A binder for this site has to engage a surface made largely of loops, where acidic and basic side chains lie among nonpolar groups and exposed backbone. The chemical problem is to pair with the polar groups well enough to repay the loss of their water while also covering the nonpolar ones. The target is an RlpA-like protein double-psi beta-barrel domain-containing protein from Dothideomycetes, and the binder is an 83-residue minibinder. Every structure and every effect on binding described here is computed, not measured.

Target sequence: MAASGTEYSGDLTWYDVGLGACGLTSVDGDHIVAISHVIFDAYSTGNPNTNPLCGKYVTITGKDGQAYQAKVVDRCVGCAEADLDLSHEFFNSVTSNGDGRVAGMSWTWN

Starting binder sequence: MRELAKRVLEKLIELQPEDFEDYSADDFEILSFEEEGGRYRLLVRDKKGDIYIFRIAPHYKGKYKVRIIDEYGNTYNFEIPRQ

Modelled complex:
């Protein structure tokens, strides 16, 4: 498991989901995440579909104080290390209808 | 559309220098594009012959969200800021 016990703080935003780096196709509202290339590429195997982080889960503390689970399916090159990119409806839930990008969101690996 | 595509390519090269060392936007050729509801889908080929699908969509505060996937499954997701 990558980053066991590490707590991250970063920006959350959303993207138009579809076929991702992990070889899975996602639709809006799915509880999925694209993680930064900084983290994703550290575990590169040469084939993004076989990255060992694919299918792993993170837990995000939402603006409402609730825990939200998200499965890693994709890679974000515009993200700082601890930033997360979510499906749009899921982002709205996690951020209590935040405006496109919400800073200071805490998350950890499961 | 040509100008937007150039902005996208320049940002891609900036964000992923290890993949695009010594590239410029001119090293990419737009093979086709579709536009629907302010969203763009481009088929792009680079100087090495690699093929990419670009999806460019409106995002918050007038930005664009860009989603690129190459033929090997690599993805490049990022924003293009407002001017």
């Amino acid at each position: 498991m990558a980053a066991s016990g590490t707590e991250y703080s970063g920006d959350l935003t959303w993207y138009d989901v579809g076929l991702g780096a992990c070889g899975l196709t996602s639709v809006d509202g799915d509880h999925i995440v694209a993680i930064s290339h900084v983290i994703f590429d550290a575990y590169s195997t040469g084939n993004p579909n076989t990255n060992p982080l694919c299918g792993k889960y993170v837990t995000i503390t939402g603006k409402d104080g609730q825990a939200y689970q998200a499965k890693v399916v994709d890679r974000c090159v515009g993200c700082a290390e601890a930033d997360l990119d979510l499906s749009h409806e899921f982002f709205n839930s996690v951020t209590s209808n935040g405006d496109g990008r919400v800073a200071g969101m805490s998350w950890t690996w499961n | 559309m040509r100008e937007l595509a150039k902005r996208v390519l320049e940002k891609l090269i900036e964000l992923q220098p290890e993949d695009f060392e010594d590239y410029s936007a001119d090293d990419f050729e737009i093979l086709s594009f579709e536009e629907e509801g302010g969203r763009y889908r481009l088929l792009v080929r680079d100087k090495k012959g690699d093929i990419y699908i670009f999806r460019i969509a409106p995002h918050y505060k007038g930005k664009y969200k860009v989603r690129i996937i190459d033929e090997y499954g690599n993805t490049y997701n990022f924003e293009i800021p407002r001017q």

Replacements are always in the binder. Each design is compared with the working design, the best so far, which is initially the starting binder.

## Design 1: position 76

The replacement is Y to F at position 76, in strand 5, where the tyrosine rests against target V77. Predicted affinity falls. F76 still meets that valine, and binder Y60 gains contact with target D99, so the contacts do not explain why the hydroxyl matters.

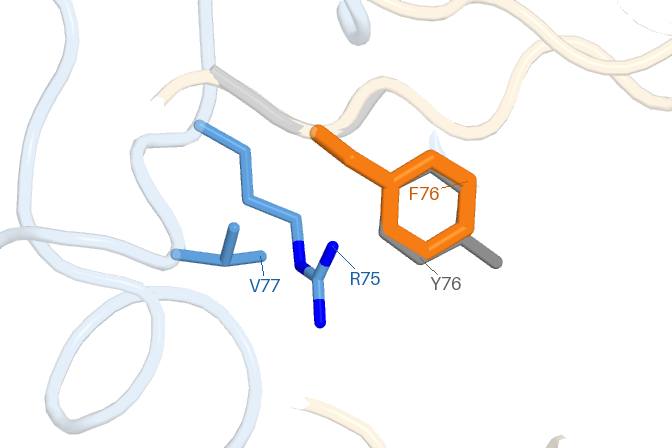
Y to F at position 76 beside target R75 and V77, with the old side chain gray, the new one orange and target residues blue. Throughout, dashed lines are the polar contacts of just the one model drawn; a bond that most other predictions lack is treated as absent in the text.

## Design 2: position 16

Loop residue Q16 hydrogen-bonds to target R75 and touches target V77. Changing Q to F at position 16 leaves predicted affinity about level, and the glutamine stays. The ring keeps the valine contact without the hydrogen bond. Other contacts shift, and gains such as a salt bridge from binder R41 to target D16 may offset the losses.

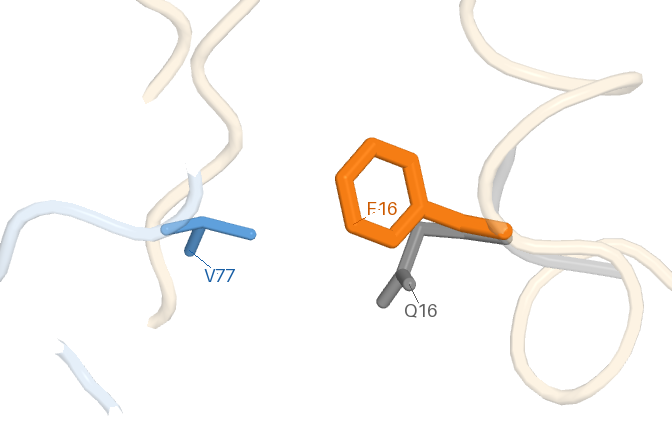
Q to F at position 16 near target V77, with the old binder laid onto the new pose.

## Design 3: positions 39, 74 and 76

This design combines R to M at position 39, N to H at position 74 and Y to R at position 76. The old residues respectively form a salt bridge with target D16, graze target P48 and contact target V77. The combination is predicted to impair binding severely, and no reliable complex emerges. The missing salt bridge or a new charge beside the valine could contribute, but the effects cannot be separated.

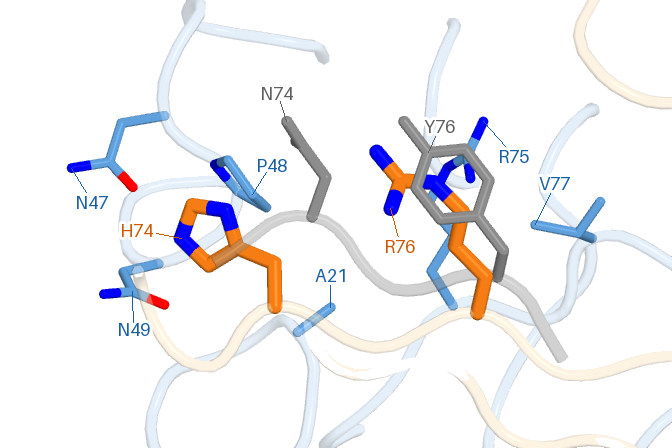
Y to R at position 76 and N to H at position 74, with target A21, P48, R75 and V77 among the residues drawn.

## Design 4: position 58

At the end of strand 3, P58 only brushes target W14. With P to L at position 58, predicted affinity falls. Leucine makes equally little contact, while binder R55 gains a salt bridge to target D16 and binder R67 loses its bond to that residue's backbone. Proline may help by restraining the binder's local shape.

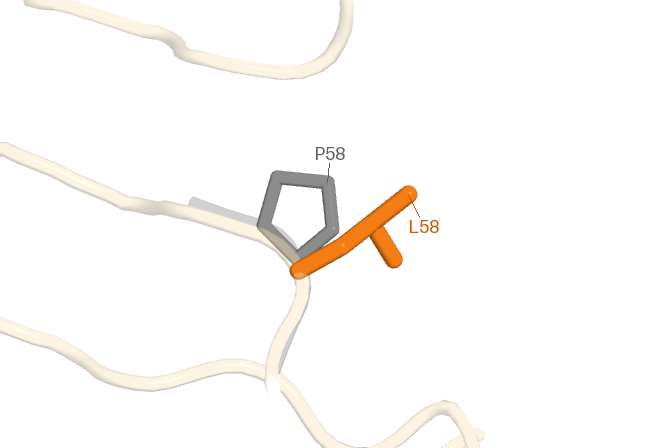
P to L at position 58, with no target residue close enough to draw.

## Design 5: positions 65, 78 and 79

The replacements are K to E at position 65, F to M at position 78 and E to S at position 79. K65 bonds to the backbone of target W14, lies against target Y15 and pairs with target D85. F78 contacts target V77, and E79 pairs with target R101. Predicted affinity drops steeply, leaving the binder's placement uncertain. Removing two salt bridges and putting an acid near target D85 is a plausible cause, though no single replacement can be blamed.

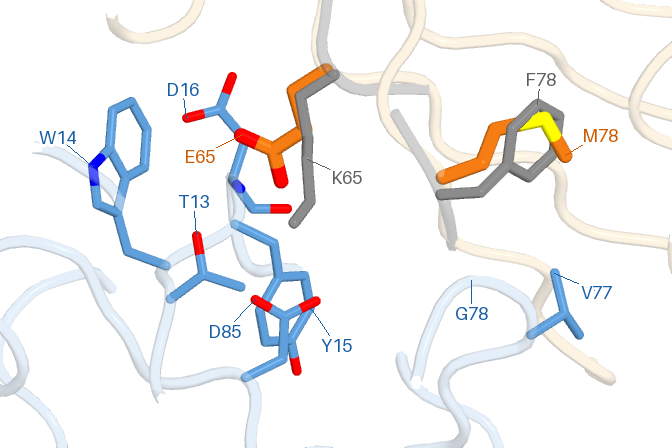
K to E at position 65 and F to M at position 78, laid onto the earlier pose, near target W14, Y15, V77 and D85.

## Design 6: position 74

N to D at position 74 alters a strand 5 residue that just reaches target P48. This is predicted to impair binding. Aspartate contacts the proline more fully, but binder R67 loses its bond to the target D16 backbone. A charge may be poorly accommodated against the nonpolar proline ring.

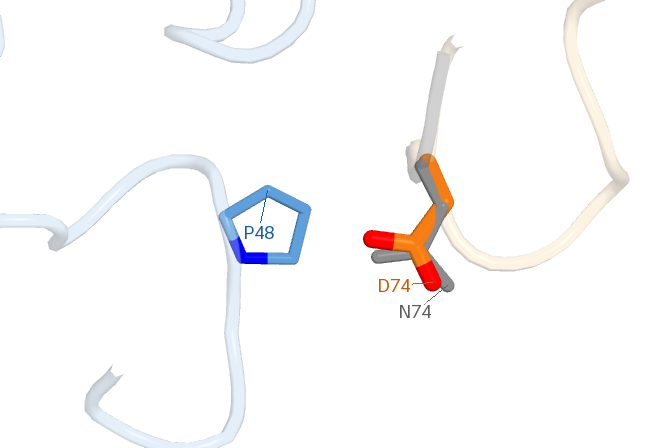
N to D at position 74 beside target P48.

## Design 7: position 77

Binder N77 hydrogen-bonds to the backbone of target R75, touches target C76 and pairs its own backbone with target V77 and G78. On changing N to E at position 77, predicted affinity falls. Those contacts disappear, as do the ones from binder L15 and Q16. The longer, acidic side chain approaches target D85, and repulsion probably disturbs the backbone pairing.

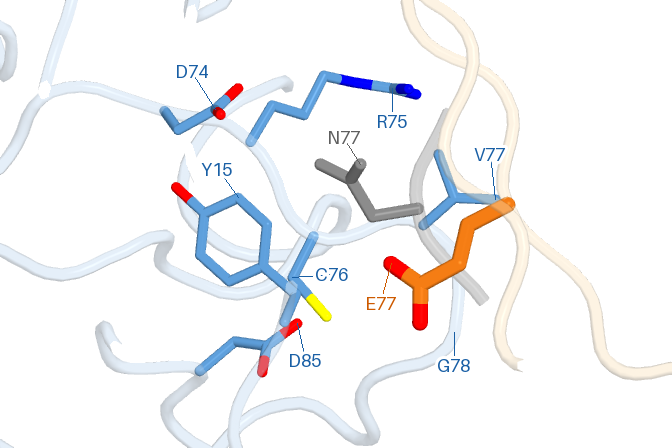
N to E at position 77 with target Y15, residues 74 to 78 and D85.

## Design 8: positions 13, 19 and 67

Here the replacements are I to L at position 13, D to Q at position 19 and R to H at position 67. Neither I13, in helix 1, nor loop residue D19 has a lasting target contact. R67, in strand 4, touches target Y15 and G18, bonds to the backbone of target D16 and L19, and forms a salt bridge with target D74.

Predicted affinity rises sharply, and this becomes the working design. H67 keeps the Y15 contact and hydrogen-bonds to target D74, while binder A57 gains contact with target D16. A smaller residue at 67 may let the surfaces settle together. However, L13 and Q19, though still out of contact, could act through the fold or overall charge.

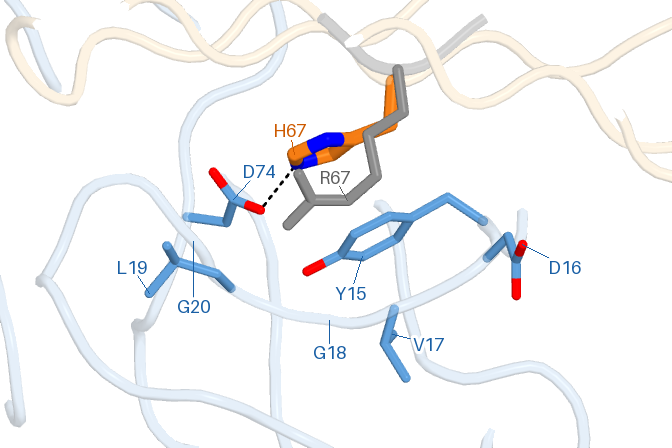
R to H at position 67 among target residues 15 to 20 and D74.

## Design 9: position 60

Y to R at position 60 replaces a ring lying against target D99, G100 and R101. A large loss of affinity is predicted. Arginine keeps the latter two contacts but brings positive charge close to target R101, a likely source of repulsion. Binder N77 and F78 also lose contacts.

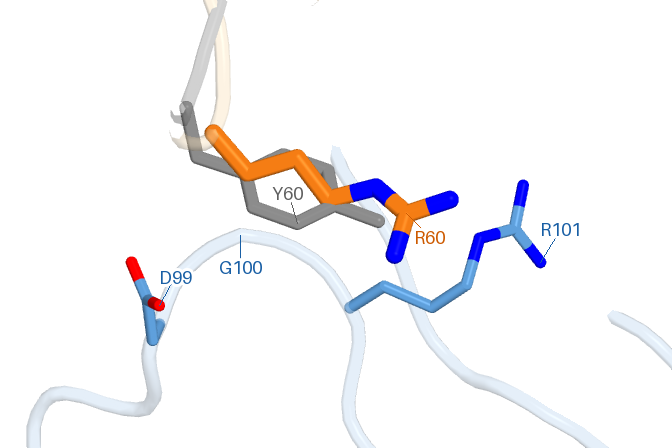
Y to R at position 60 beside target D99, G100 and R101.

## Design 10: position 67

The replacement is H to M at position 67, where histidine touches target Y15 and bonds to target D74. It is predicted to improve binding and is carried forward. Methionine lies against target Y15 and D16, while binder N77 now bonds to target D74 but leaves target C76. With a neighbor satisfying the aspartate, flexible nonpolar packing appears to suit position 67 better than polar bonding.

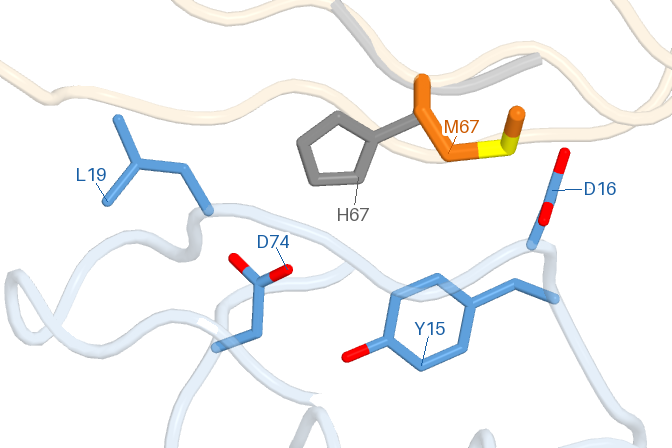
H to M at position 67 with target Y15, D16, L19 and D74.

## Design 11: position 16

Binder Q16 still bonds to target R75 and contacts target V77. With Q to V at position 16, predicted affinity falls sharply and the complex cannot be modelled with confidence. Phenylalanine was tolerated in the starting binder, so the missing hydrogen bond is unlikely to be the whole reason. Short, beta-branched valine may lack reach or strain the loop.

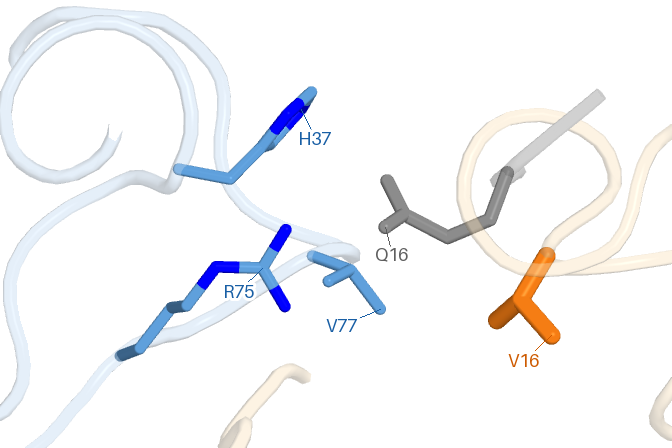
Q to V at position 16, laid onto the earlier pose, near target H37, R75 and V77.

## Design 12: positions 15, 55 and 76

This design joins L to I at position 15, R to N at position 55 and Y to F at position 76. L15 and Y76 both contact target V77, while R55 engages the charge and backbone of target D16. Together they are predicted to impair binding greatly, with no dependable arrangement of the chains. F76 was unfavorable alone, and altered packing or the lost salt bridge may add to the cost.

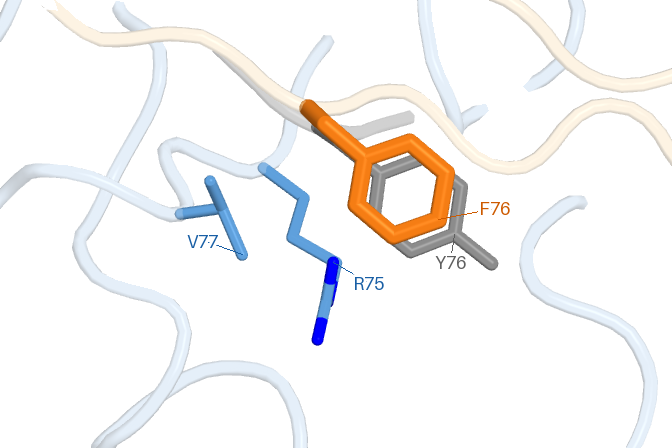
Y to F at position 76 near target R75 and V77.

## Design 13: position 77

N to E at position 77 now replaces an asparagine bonded to target D74 as well as to the backbone of target R75, V77 and G78. Predicted affinity falls steeply, and no trustworthy pose remains. Glutamate cannot donate the amide's hydrogen bonds and would probably be repelled by target D74 and D85.

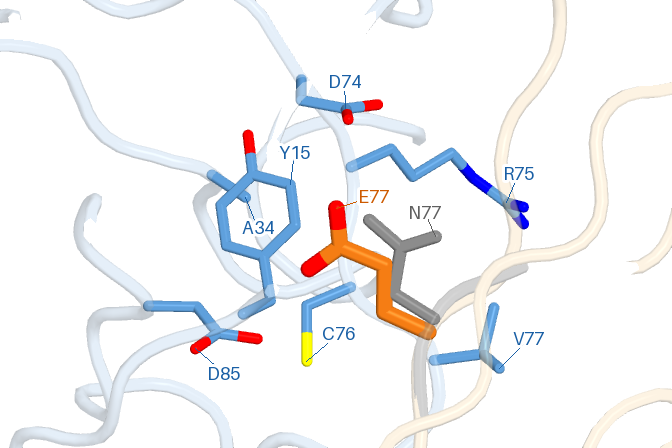
N to E at position 77, laid onto the earlier pose, near target D74, R75, V77 and D85.

## Design 14: position 2

R to S at position 2 changes a loop residue with no persistent target contact. Predicted affinity rises, and the serine joins the working design. It makes no steady contact either, so the interface offers no explanation.

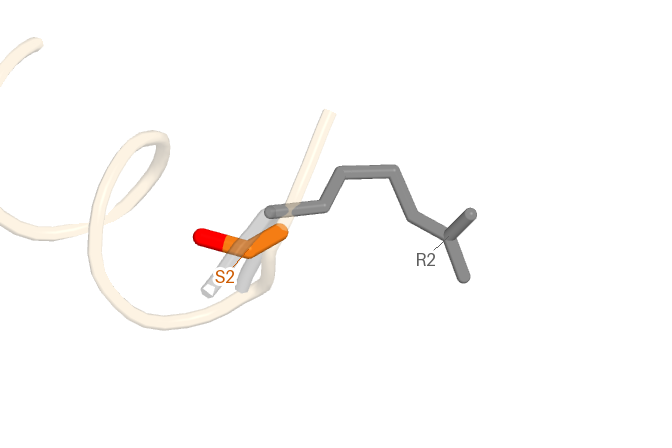
R to S at position 2, with no target residue close enough to draw.

## Design 15: position 75

Binder T75 nestles against target G20, A21 and D74, and hydrogen-bonds to target D74 and R75. Changing T to V at position 75 is predicted to impair binding strongly. Valine retains the G20 and A21 contacts and the main-chain bond to R75, but loses the side-chain bonds. Binder N77 also releases target D74. Since the two side chains are similar in shape, the hydroxyl is probably the decisive feature.

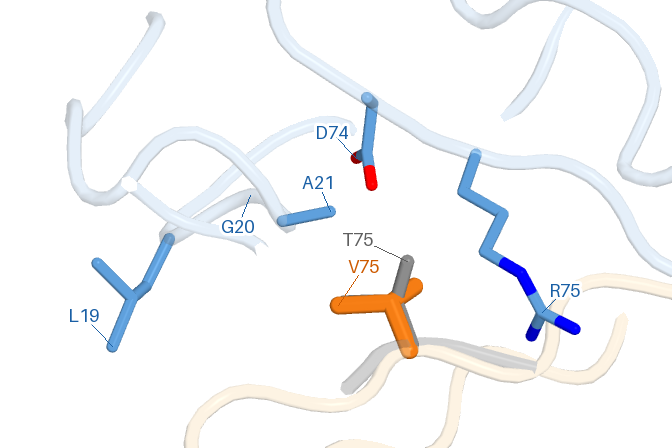
T to V at position 75 with target L19, G20, A21, D74 and R75.

## Design 16: position 57

The replacement is A to G at position 57, in strand 3, where alanine lightly touches target D16. Predicted affinity drops greatly. Glycine has no steady contact, and binder R55 loses its salt bridge to target D16. Added flexibility may loosen the strand that positions this arginine.

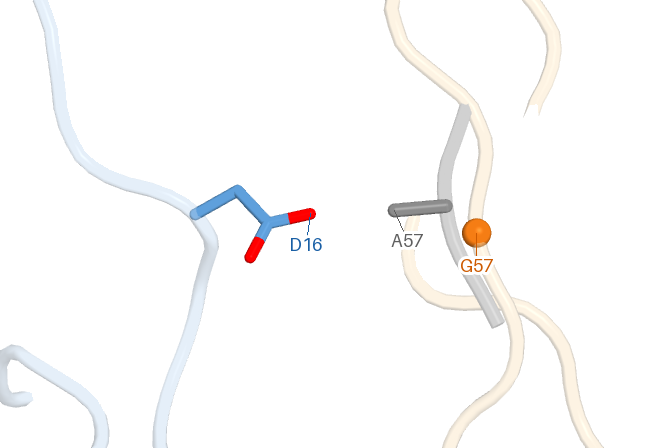
A to G at position 57 beside target D16.

## What the predictions favor

Design 14 is the best overall, with predicted affinity far above the start and a confidently modelled interface. It carries S2, L13, Q19 and M67.

Final binder sequence: MSELAKRVLEKLLELQPEQFEDYSADDFEILSFEEEGGRYRLLVRDKKGDIYIFRIAPHYKGKYKVMIIDEYGNTYNFEIPRQ

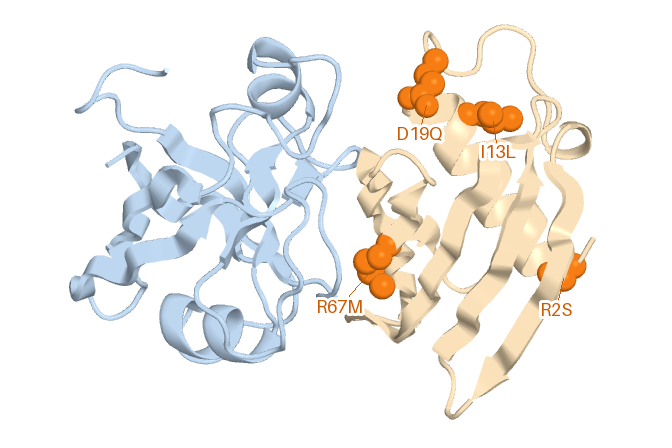
The final complex, with the target pale blue, the binder pale orange and side chains that differ from the start as orange spheres.

The predictions favor a binder whose strand 5 pairs with the target backbone around R75 to G78, with small, neutral hydrogen-bond donors, T75 and N77, facing target D74. Target V77 is covered by binder L15, Q16, Y76 and F78, with tyrosine preferred over phenylalanine at 76 and a longer side chain over valine at 16. Flexible, nonpolar M67 suits target Y15, and the uncharged ring of Y60 suits target G100 and R101.

The modelled salt bridges join binder R39 and R55 to target D16, K65 to target D85, and E79 to target R101, although none of these residues is replaced alone. The predictions argue against acids at binder positions 74 and 77, arginine at 60, removing the hydroxyl at 75, and giving up A57 or P58, which appear to support the binder's shape despite their slight contact with the target.